Interviewer: The target is 2-C-methyl-D-erythritol 4-phosphate cytidylyltransferase from Mannheimia succiniciproducens: MTRHSRPIIAVVPAAGVGSRMQADKPKQYLTLLGKTLLEHTLEVLLSYTPIQQIILAVAENDPYLDQLDVIRQPKIKIVQGGRDRAGSVFNGLKAITQPHAWVMVHDAARPCLTHEDLDKLLQIEDDNGGILAIPAVDTIKRASAEKQIIQTEDRSQLWQAQTPQFFRADLLYRALQQAFEHGLAVTDEASAMEFAGFRPHLVAGRSDNLKVTRPEDLKLAEFYLSRK

The starting minibinder is: DDEQDADFNRLLMSNVRRLLKEVGDMPLYRRLKAEAPKILKAEGADAQALYLFLQVQKLRKQAQ

Modelled complex:
């Protein structure tokens, strides 16, 4: 199959501080079930055979990373992160040396990712790439600056983005570069590709692929990781 | 490096052409169609592709 001829590289931006967790260390280093969120996340990627390399972008002078045995795995390469998430992803892309590589960009704080969802992403072969996402479940309201309802949105075509986000590495690199040059605030990899005129595919992911953002998310992530 | 840039610019131009077809006969599209040959002839390939890309994005924003 053509997917066997393309190298697949993971990029994990992990240079953020995670202020919403209100913790004394970055959220990816918080522990559950005896391991950090980062360790859980890296283990999912390491155990997925199609991924040839994992590029981990970390903050300069990160005091927690060297405590983790997992980073000594041969597939893991460490790079310095940027000023923000998009910059960290960009620095990770710079480290890709494999020609014709495709990249899975994945949040360090999504430890419950499954190989099932990764298999779905690998079905994408065209240059638009794609992302895991979930159809909006709750009614969506558009708010004023005063937090009053302006209107209820038609959610039938609205989706909530997840990661991984799966693209040709060379296209994403240039799309991010172009977005930075035009001052576009890049919130995820898909937004840079959209600015370049691509139409990334939406791939329905599992709802248990949550991003741990708040303290209560830790218990939910723990539940998903401990089941079976 | 230069091969990757040329590949990206080629795909960007393909995206621009597709978006121009989707917006159809909007007045701005007709002006872009009339002006594009001169702009493309007078500028380098990257500048031409970027110009058309930006104009098509403007059309998409106005149509949607």
């Amino acid at each position: 199959m053509t997917r066997h001829s393309r190298p697949i590289i993971a990029v994990v931006p992990a240079a953020g501080v995670g202020s919403r967790m209100q913790a004394d260390k970055p959220k990816q280093y918080l522990t559950l079930l005896g391991k950090t969120l980062l360790e859980h996340t890296l283990e999912v990627l390491l155990s997925y055979t199609p991924i040839q390399q994992i590029i981990l972008a970390v903050a300069e002078n990160d005091p927690y990373l060297d405590q983790l045995d997992v980073i000594r795995q041969p597939k893991i390469k460490i790079v310095q992160g940027g000023r923000d998430r998009a910059g960290s992803v960009f620095n990770g892309l710079k480290a890709i040396t494999q020609p014709h590589a495709w990249v899975m960009v994945h949040d360090a704080a999504r430890p419950c990712l499954t190989h099932e969802d990764l298999d779905k992403l690998l079905q994408i072969e065209d240059d638009n790439g794609g992302i895991l996402a979930i159809p909006a479940v709750d009614t969506i309201k558009r708010a004023s600056a005063e937090k009053q309802i302006i209107q209820t949105e038609d959610r039938s075509q609205l989706w909530q983005a997840q990661t991984p986000q799966f693209f040709r590495a060379d296209l994403l690199y240039r799309a991010l570069q172009q977005a930075f040059e035009h001052g576009l605030a890049v919130t995820d990899e898909a937004s840079a590709m959209e600015f370049a005129g691509f139409r990334p595919h939406l791939v329905a992911g599992r709802s248990d692929n949550l991003k741990v953002t708040r303290p209560e998310d830790l218990k939910l992530a723990e539940f998903y990781l401990s089941r079976k | 490096d230069d091969e990757q840039d040329a590949d990206f610019n080629r795909l960007l131009m393909s995206n621009v052409r597709r978006l121009l077809k989707e917006v159809g006969d909007m007045p701005l599209y007709r002006r872009l169609k009339a002006e594009a040959p001169k702009i493309l002839k007078a500028e380098g390939a990257d500048a031409q592709a970027l110009y058309l890309f930006l104009q098509v994005q403007k059309l998409r924003k106005q149509a949607q």

Designer: Every structure and every effect on binding here is a computed prediction, not a laboratory measurement.

Interviewer: Round one pairs Leu11Asn, in the binder's first helix, with Gln57Ile, in its third. The start has no reliable pose, so the original contacts are unknown. Would it become a poorer binder?

Designer: No, it is predicted to be just as poor as before, and its placement stays uncertain. The start remains the current lead.

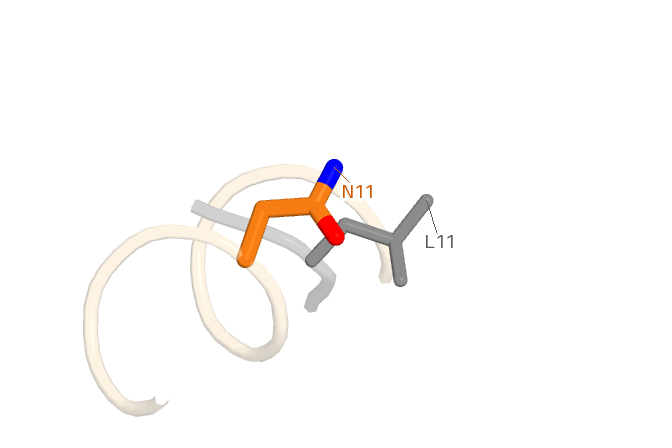
Leu11Asn, with the old binder overlaid on the new pose, the old side chain gray and the new orange; target residues, blue elsewhere, are too distant to draw. Throughout, dashed lines are the polar contacts of just the one model drawn; the discussion ignores those that don't recur across predictions.

Interviewer: Is Asn15His, at a first-helix position with unresolved contacts, worse than the current lead?

Designer: No, the prediction is equally poor, with no dependable pose. It is dropped.

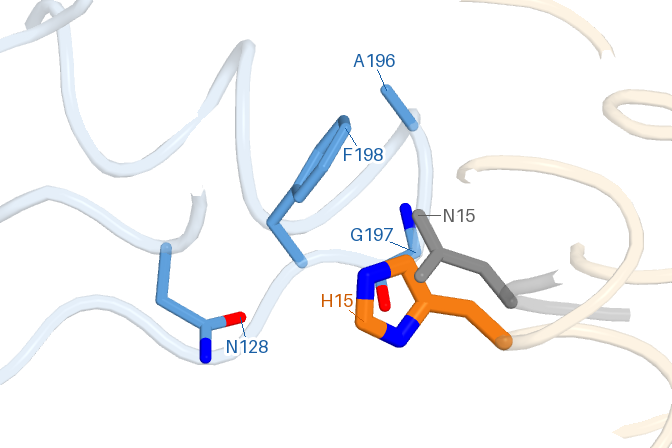
Asn15His with target Asn128, Ala196, Gly197 and Phe198.

Interviewer: Would Asn15Tyr with Gln57Tyr, again replacing residues without known partners, hurt the binder's grip?

Designer: No, predicted binding stays poor. The interface is undefined, and neither mutation is kept.

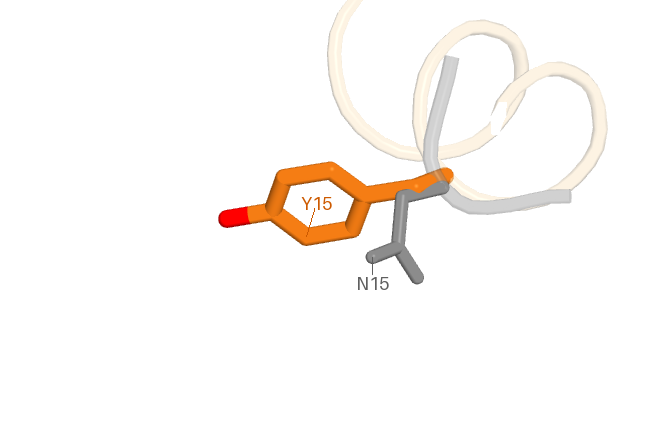
Asn15Tyr, with the old binder overlaid on the new pose and no target residue nearby.

Interviewer: Do Asp7Asn and Arg18Trp, replacing first-helix charges whose contacts are uncertain, improve complementarity?

Designer: No, modelled binding is unchanged. No convincing pose emerges, and the start stays.

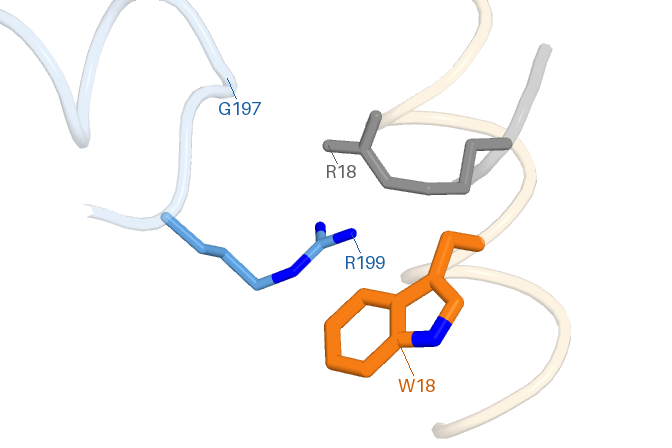
Arg18Trp with target Gly197 and Arg199.

Interviewer: Suppose Glu22Lys reverses a charge on that helix, also without established contacts. Is that an upgrade?

Designer: No, a predicted wash, so it is dropped. With so poor a background, these ties say little about what each position prefers.

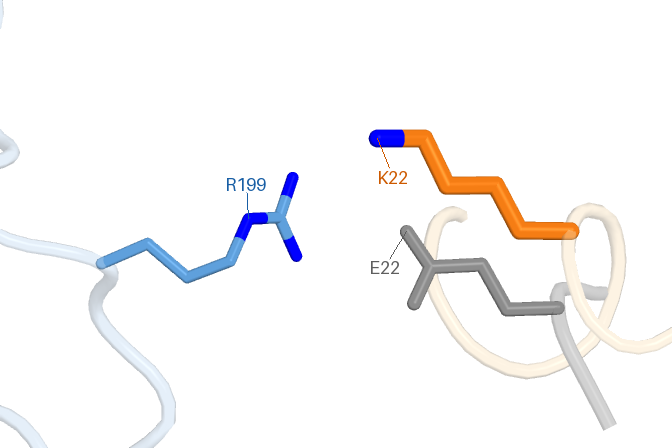
Glu22Lys with target Arg199.

Interviewer: Suppose the third helix carries Leu50Arg, where the leucine has no reliable placement against the target. Would the binder be poorer?

Designer: No, it is predicted to be far better, and becomes the current lead. Arg50 rests against target His182. Replacing a greasy side chain with a long, charged one may favor a single docking arrangement, though that contact alone hardly explains so large a gain.

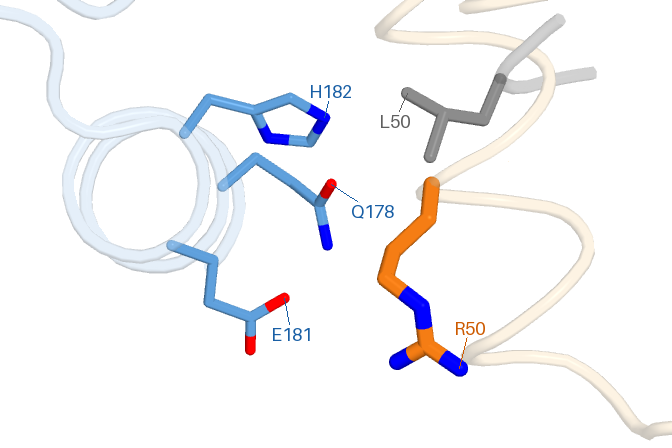
Leu50Arg with target Gln178, Glu181 and His182.

Interviewer: The binder's third-helix Arg60 lies against target Glu194 and Phe195, hydrogen bonding to the Glu194 backbone. Is Arg60Phe worse than the current lead?

Designer: No, it is computed to be equivalent, and is not kept. Phenylalanine retains the packing without the hydrogen bond, while binder Asn15 gains contact with target Phe198. That bond seems replaceable.

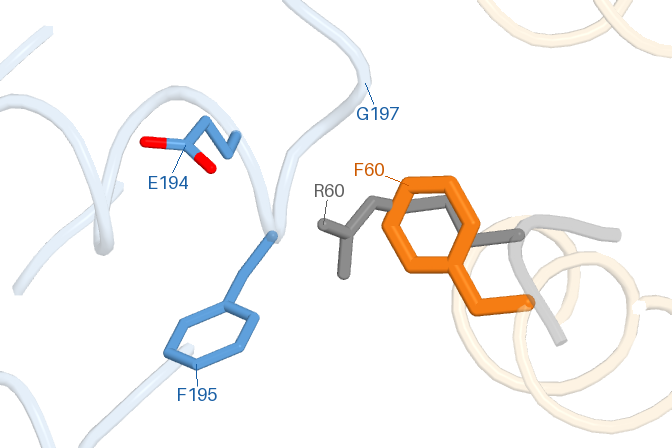
Arg60Phe with target Glu194, Phe195 and Gly197.

Interviewer: Binder Asp5, in the first helix, forms a salt bridge with target Arg174. Would Asp5Glu hurt the grip?

Designer: No, binding is expected to hold steady. Glutamate preserves the bridge and adds packing against Arg174, apparently to little benefit. The lead stands.

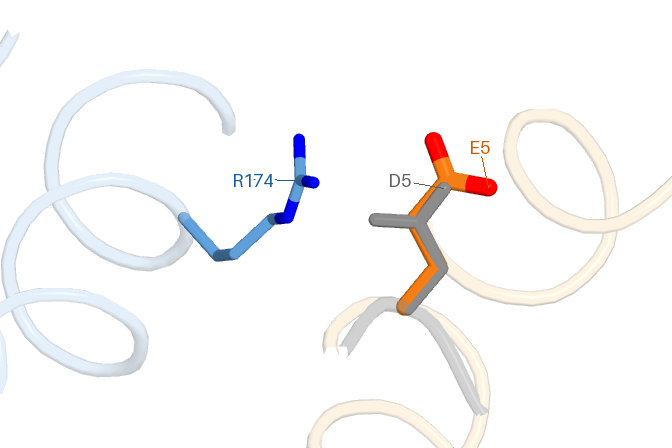
Asp5Glu with target Arg174.

Interviewer: Leu54Arg and Ala63Gln replace third-helix residues with no consistent target contact. Do they improve complementarity?

Designer: Yes, predicted binding improves slightly, and both join the current lead. Arg54 grazes target His182, and Gln63 brushes target Arg199. Polar side chains may suit the interface rim, but neither mutation can be credited alone.

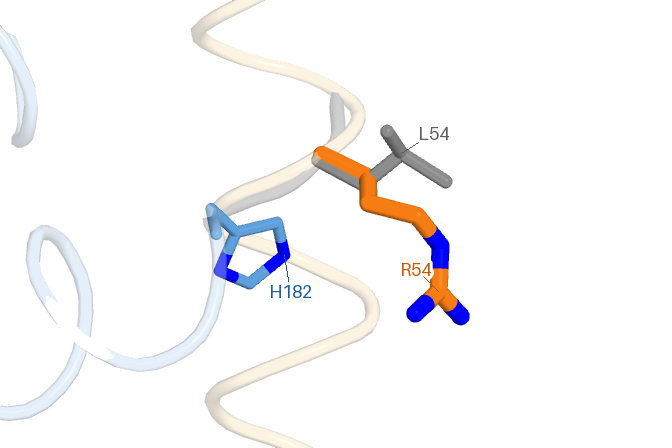
Leu54Arg with target His182.

Interviewer: The binder's first-helix Gln4 sits against target Asp170. Would swapping in Gln4Glu be an upgrade?

Designer: No, more of a wash in the predictions, so it is dropped. Glu4 keeps the contact but brings like charges together, perhaps offset by a new salt bridge between binder Asp1 and target Arg174.

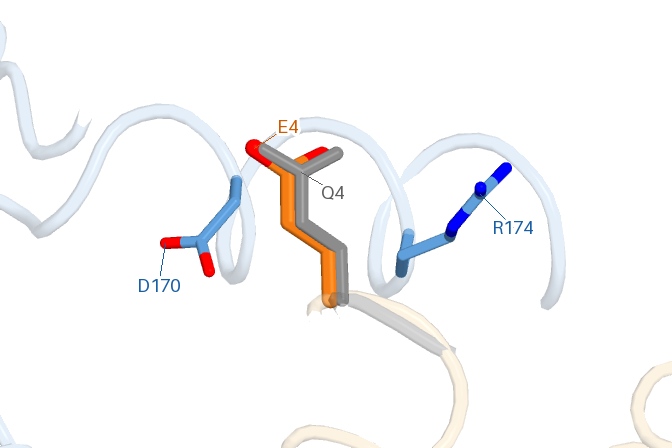
Gln4Glu with target Asp170 and Arg174.

Interviewer: The binder's third-helix Phe53 touches target Gln178, His182, Leu184, Phe195 and Ala196. With Phe53Ser, would the binder be poorer?

Designer: Yes, it is predicted to be far poorer, and is rejected. Serine only hydrogen bonds to Gln178, and binder Gln57 loses its bond to the target's Phe195 backbone. Binder Asp46, Ala49 and Arg50 gain contacts, but these apparently cannot replace a ring filling this largely hydrophobic patch.

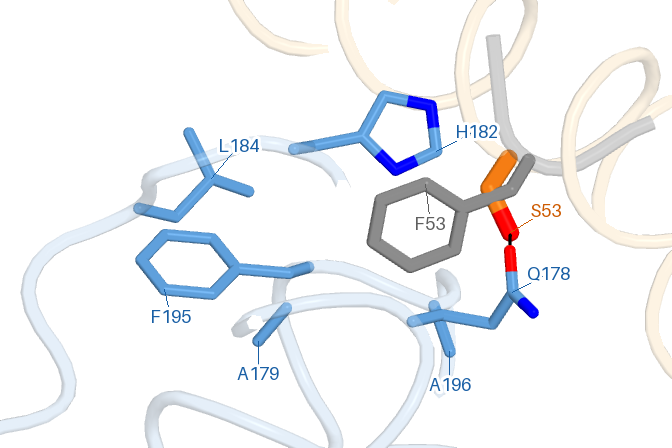
Phe53Ser with target Gln178, Ala179, His182, Leu184, Phe195 and Ala196.

Interviewer: Asp25, in a binder loop, has no lasting target contact. Is Asp25Asn worse than the current lead?

Designer: No, it is modelled as equivalent, and is not adopted. Asn25 also finds no partner, and binder Gln4 loses contact with target Asp170 at no evident cost.

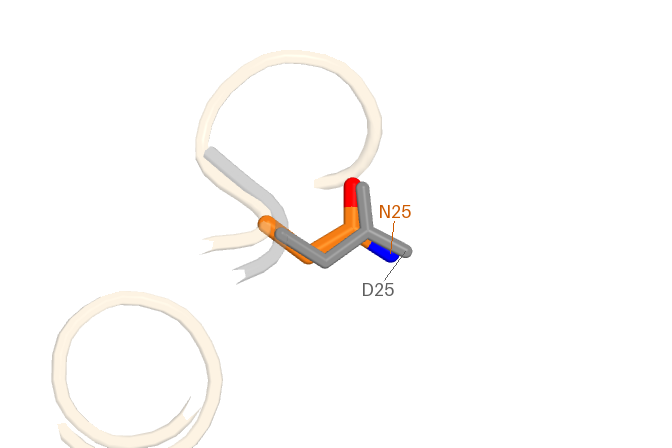
Asp25Asn, with no target residue close enough to draw.

Interviewer: Would Phe53Tyr, at the binder ring lying against target Leu184, Phe195 and their neighbors, hurt the grip?

Designer: No, predicted binding holds steady, so phenylalanine stays. Tyrosine keeps the same packing partners, suggesting that the ring is what matters. New salt bridges, from binder Glu3 to target Arg3 and binder Arg50 to target Glu181, bring no net gain.

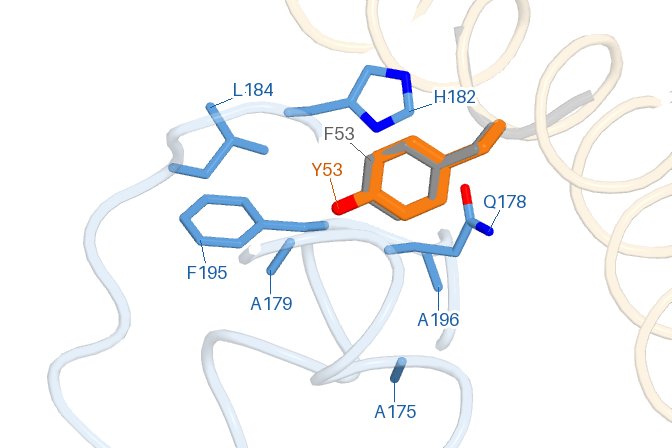
Phe53Tyr with target residues including Gln178, His182, Leu184 and Phe195.

Interviewer: Binder Leu11 now nestles against target Asp127, Leu171 and Phe198. Does Leu11Tyr improve complementarity?

Designer: No, computed binding worsens, and leucine stays. Tyrosine keeps those partners and hydrogen bonds to Asp127, with further contacts appearing elsewhere, so the contacts don't explain the loss. Possibly the larger ring fits awkwardly, or its hydroxyl is costly to pull from water.

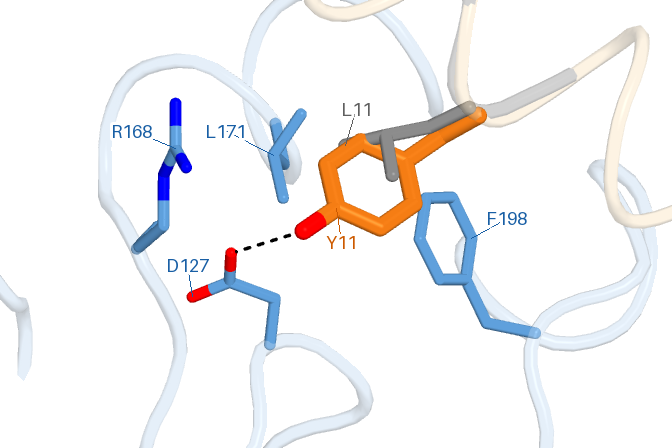
Leu11Tyr with target Asp127, Arg168, Leu171 and Phe198.

Interviewer: Suppose Asp5Ala replaces the binder aspartate that pairs with target Arg174. Is that an upgrade?

Designer: Yes, a predicted upgrade, and it becomes the current lead. Alanine only skims Arg174, which gains a backbone hydrogen bond with binder Asp1. Since both acids at position 5 fare alike, a small neutral residue may let the arginine settle more favorably.

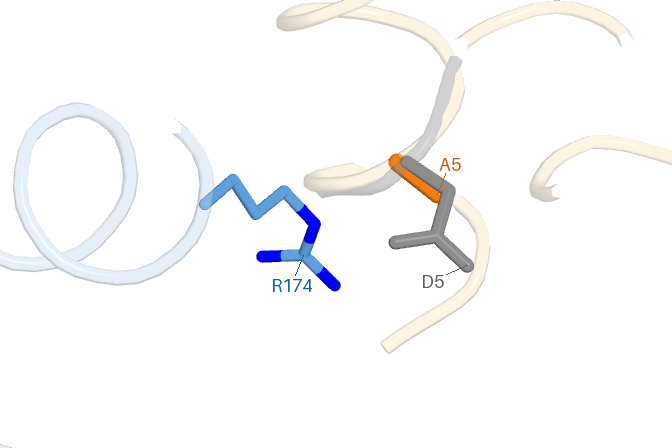
Asp5Ala with target Arg174.

Interviewer: Asp1, in the binder's opening loop, makes that backbone bond. Would Asp1Ser give a poorer binder?

Designer: No, one expected to be about as good, so the lead stands. Serine keeps the bond to target Arg174, which presumably needs no particular side chain.

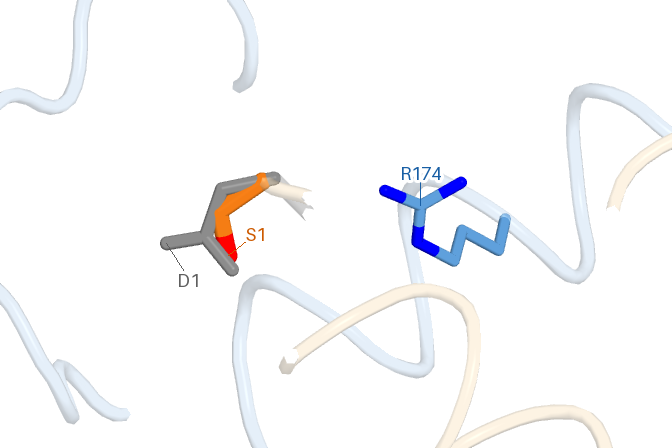
Asp1Ser with target Arg174.

Interviewer: Binder Gln4 now touches target Asp170 and hydrogen bonds to target Arg174. In this setting, is Gln4Glu worse than the current lead?

Designer: No, it is again predicted to be equivalent, and is left out. Glu4 forms a salt bridge with Arg174, but repulsion from Asp170 may cancel the benefit.

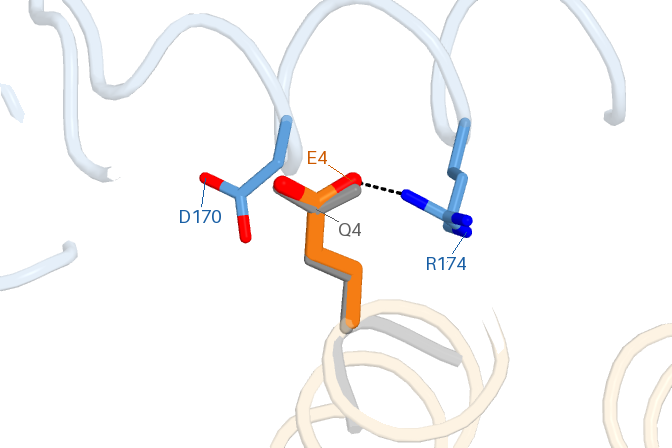
Gln4Glu with target Asp170 and Arg174.

Interviewer: The binder's first-helix Leu20 makes no persistent target contact. Would Leu20Ala hurt the grip?

Designer: No, modelled binding improves slightly, making this the current lead. Alanine has no regular target partner either, so the contacts offer no explanation.

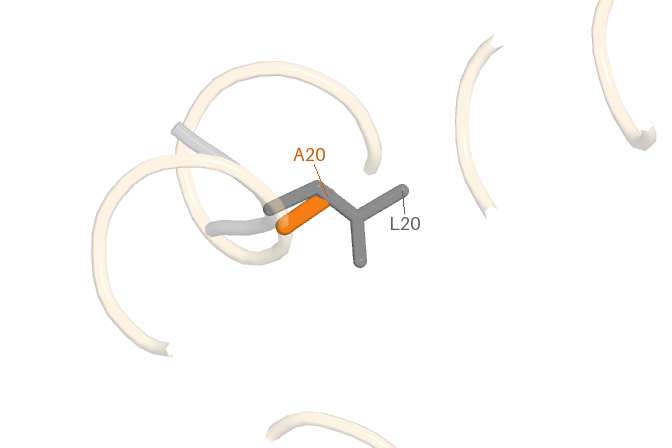
Leu20Ala, with no target residue close enough to draw.

Interviewer: Which design ranks highest overall?

Designer: The one carrying Asp5Ala, Leu20Ala, Leu50Arg, Leu54Arg and Ala63Gln, with a confidently modelled interface and far better predicted binding than the start: DDEQAADFNRLLMSNVRRLAKEVGDMPLYRRLKAEAPKILKAEGADAQARYLFRQVQKLRKQQQ

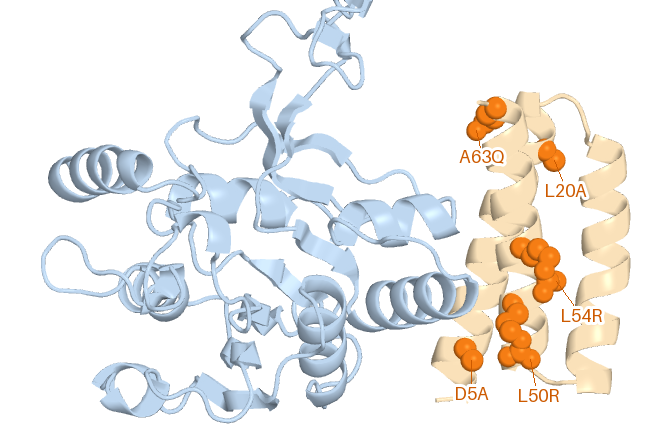
The final complex, target pale blue and binder pale orange, with side chains that differ from the start as orange spheres.

Interviewer: What does this target want from a binder?

Designer: The predictions favor a hydrophobic center: an aromatic ring at binder position 53 against target Leu184, Phe195 and their neighbors, and leucine at 11 against target Leu171 and Phe198. Binder Phe8 lies along the target helix bearing Leu171, while binder Leu12 and Val56 meet target Ala196, though those three are never varied.

Around that center, binder Asn15, Arg18, Gln57 and Arg60 hydrogen bond to the target backbone from Glu194 to Gly197, and binder Asp7 and Glu22 pair with target Arg168 and Arg199 respectively. Of these binder residues, only Arg60 is varied in a well-defined pose, and phenylalanine does about as well.

The predictions also strongly favor arginine over leucine at binder position 50, and plainly favor alanine over an acid at 5. Alanine at 20 and the Arg54 and Gln63 pair help slightly. The predictions argue against serine at 53 and tyrosine at 11, and an extra salt bridge or hydrogen bond does not reliably improve predicted binding.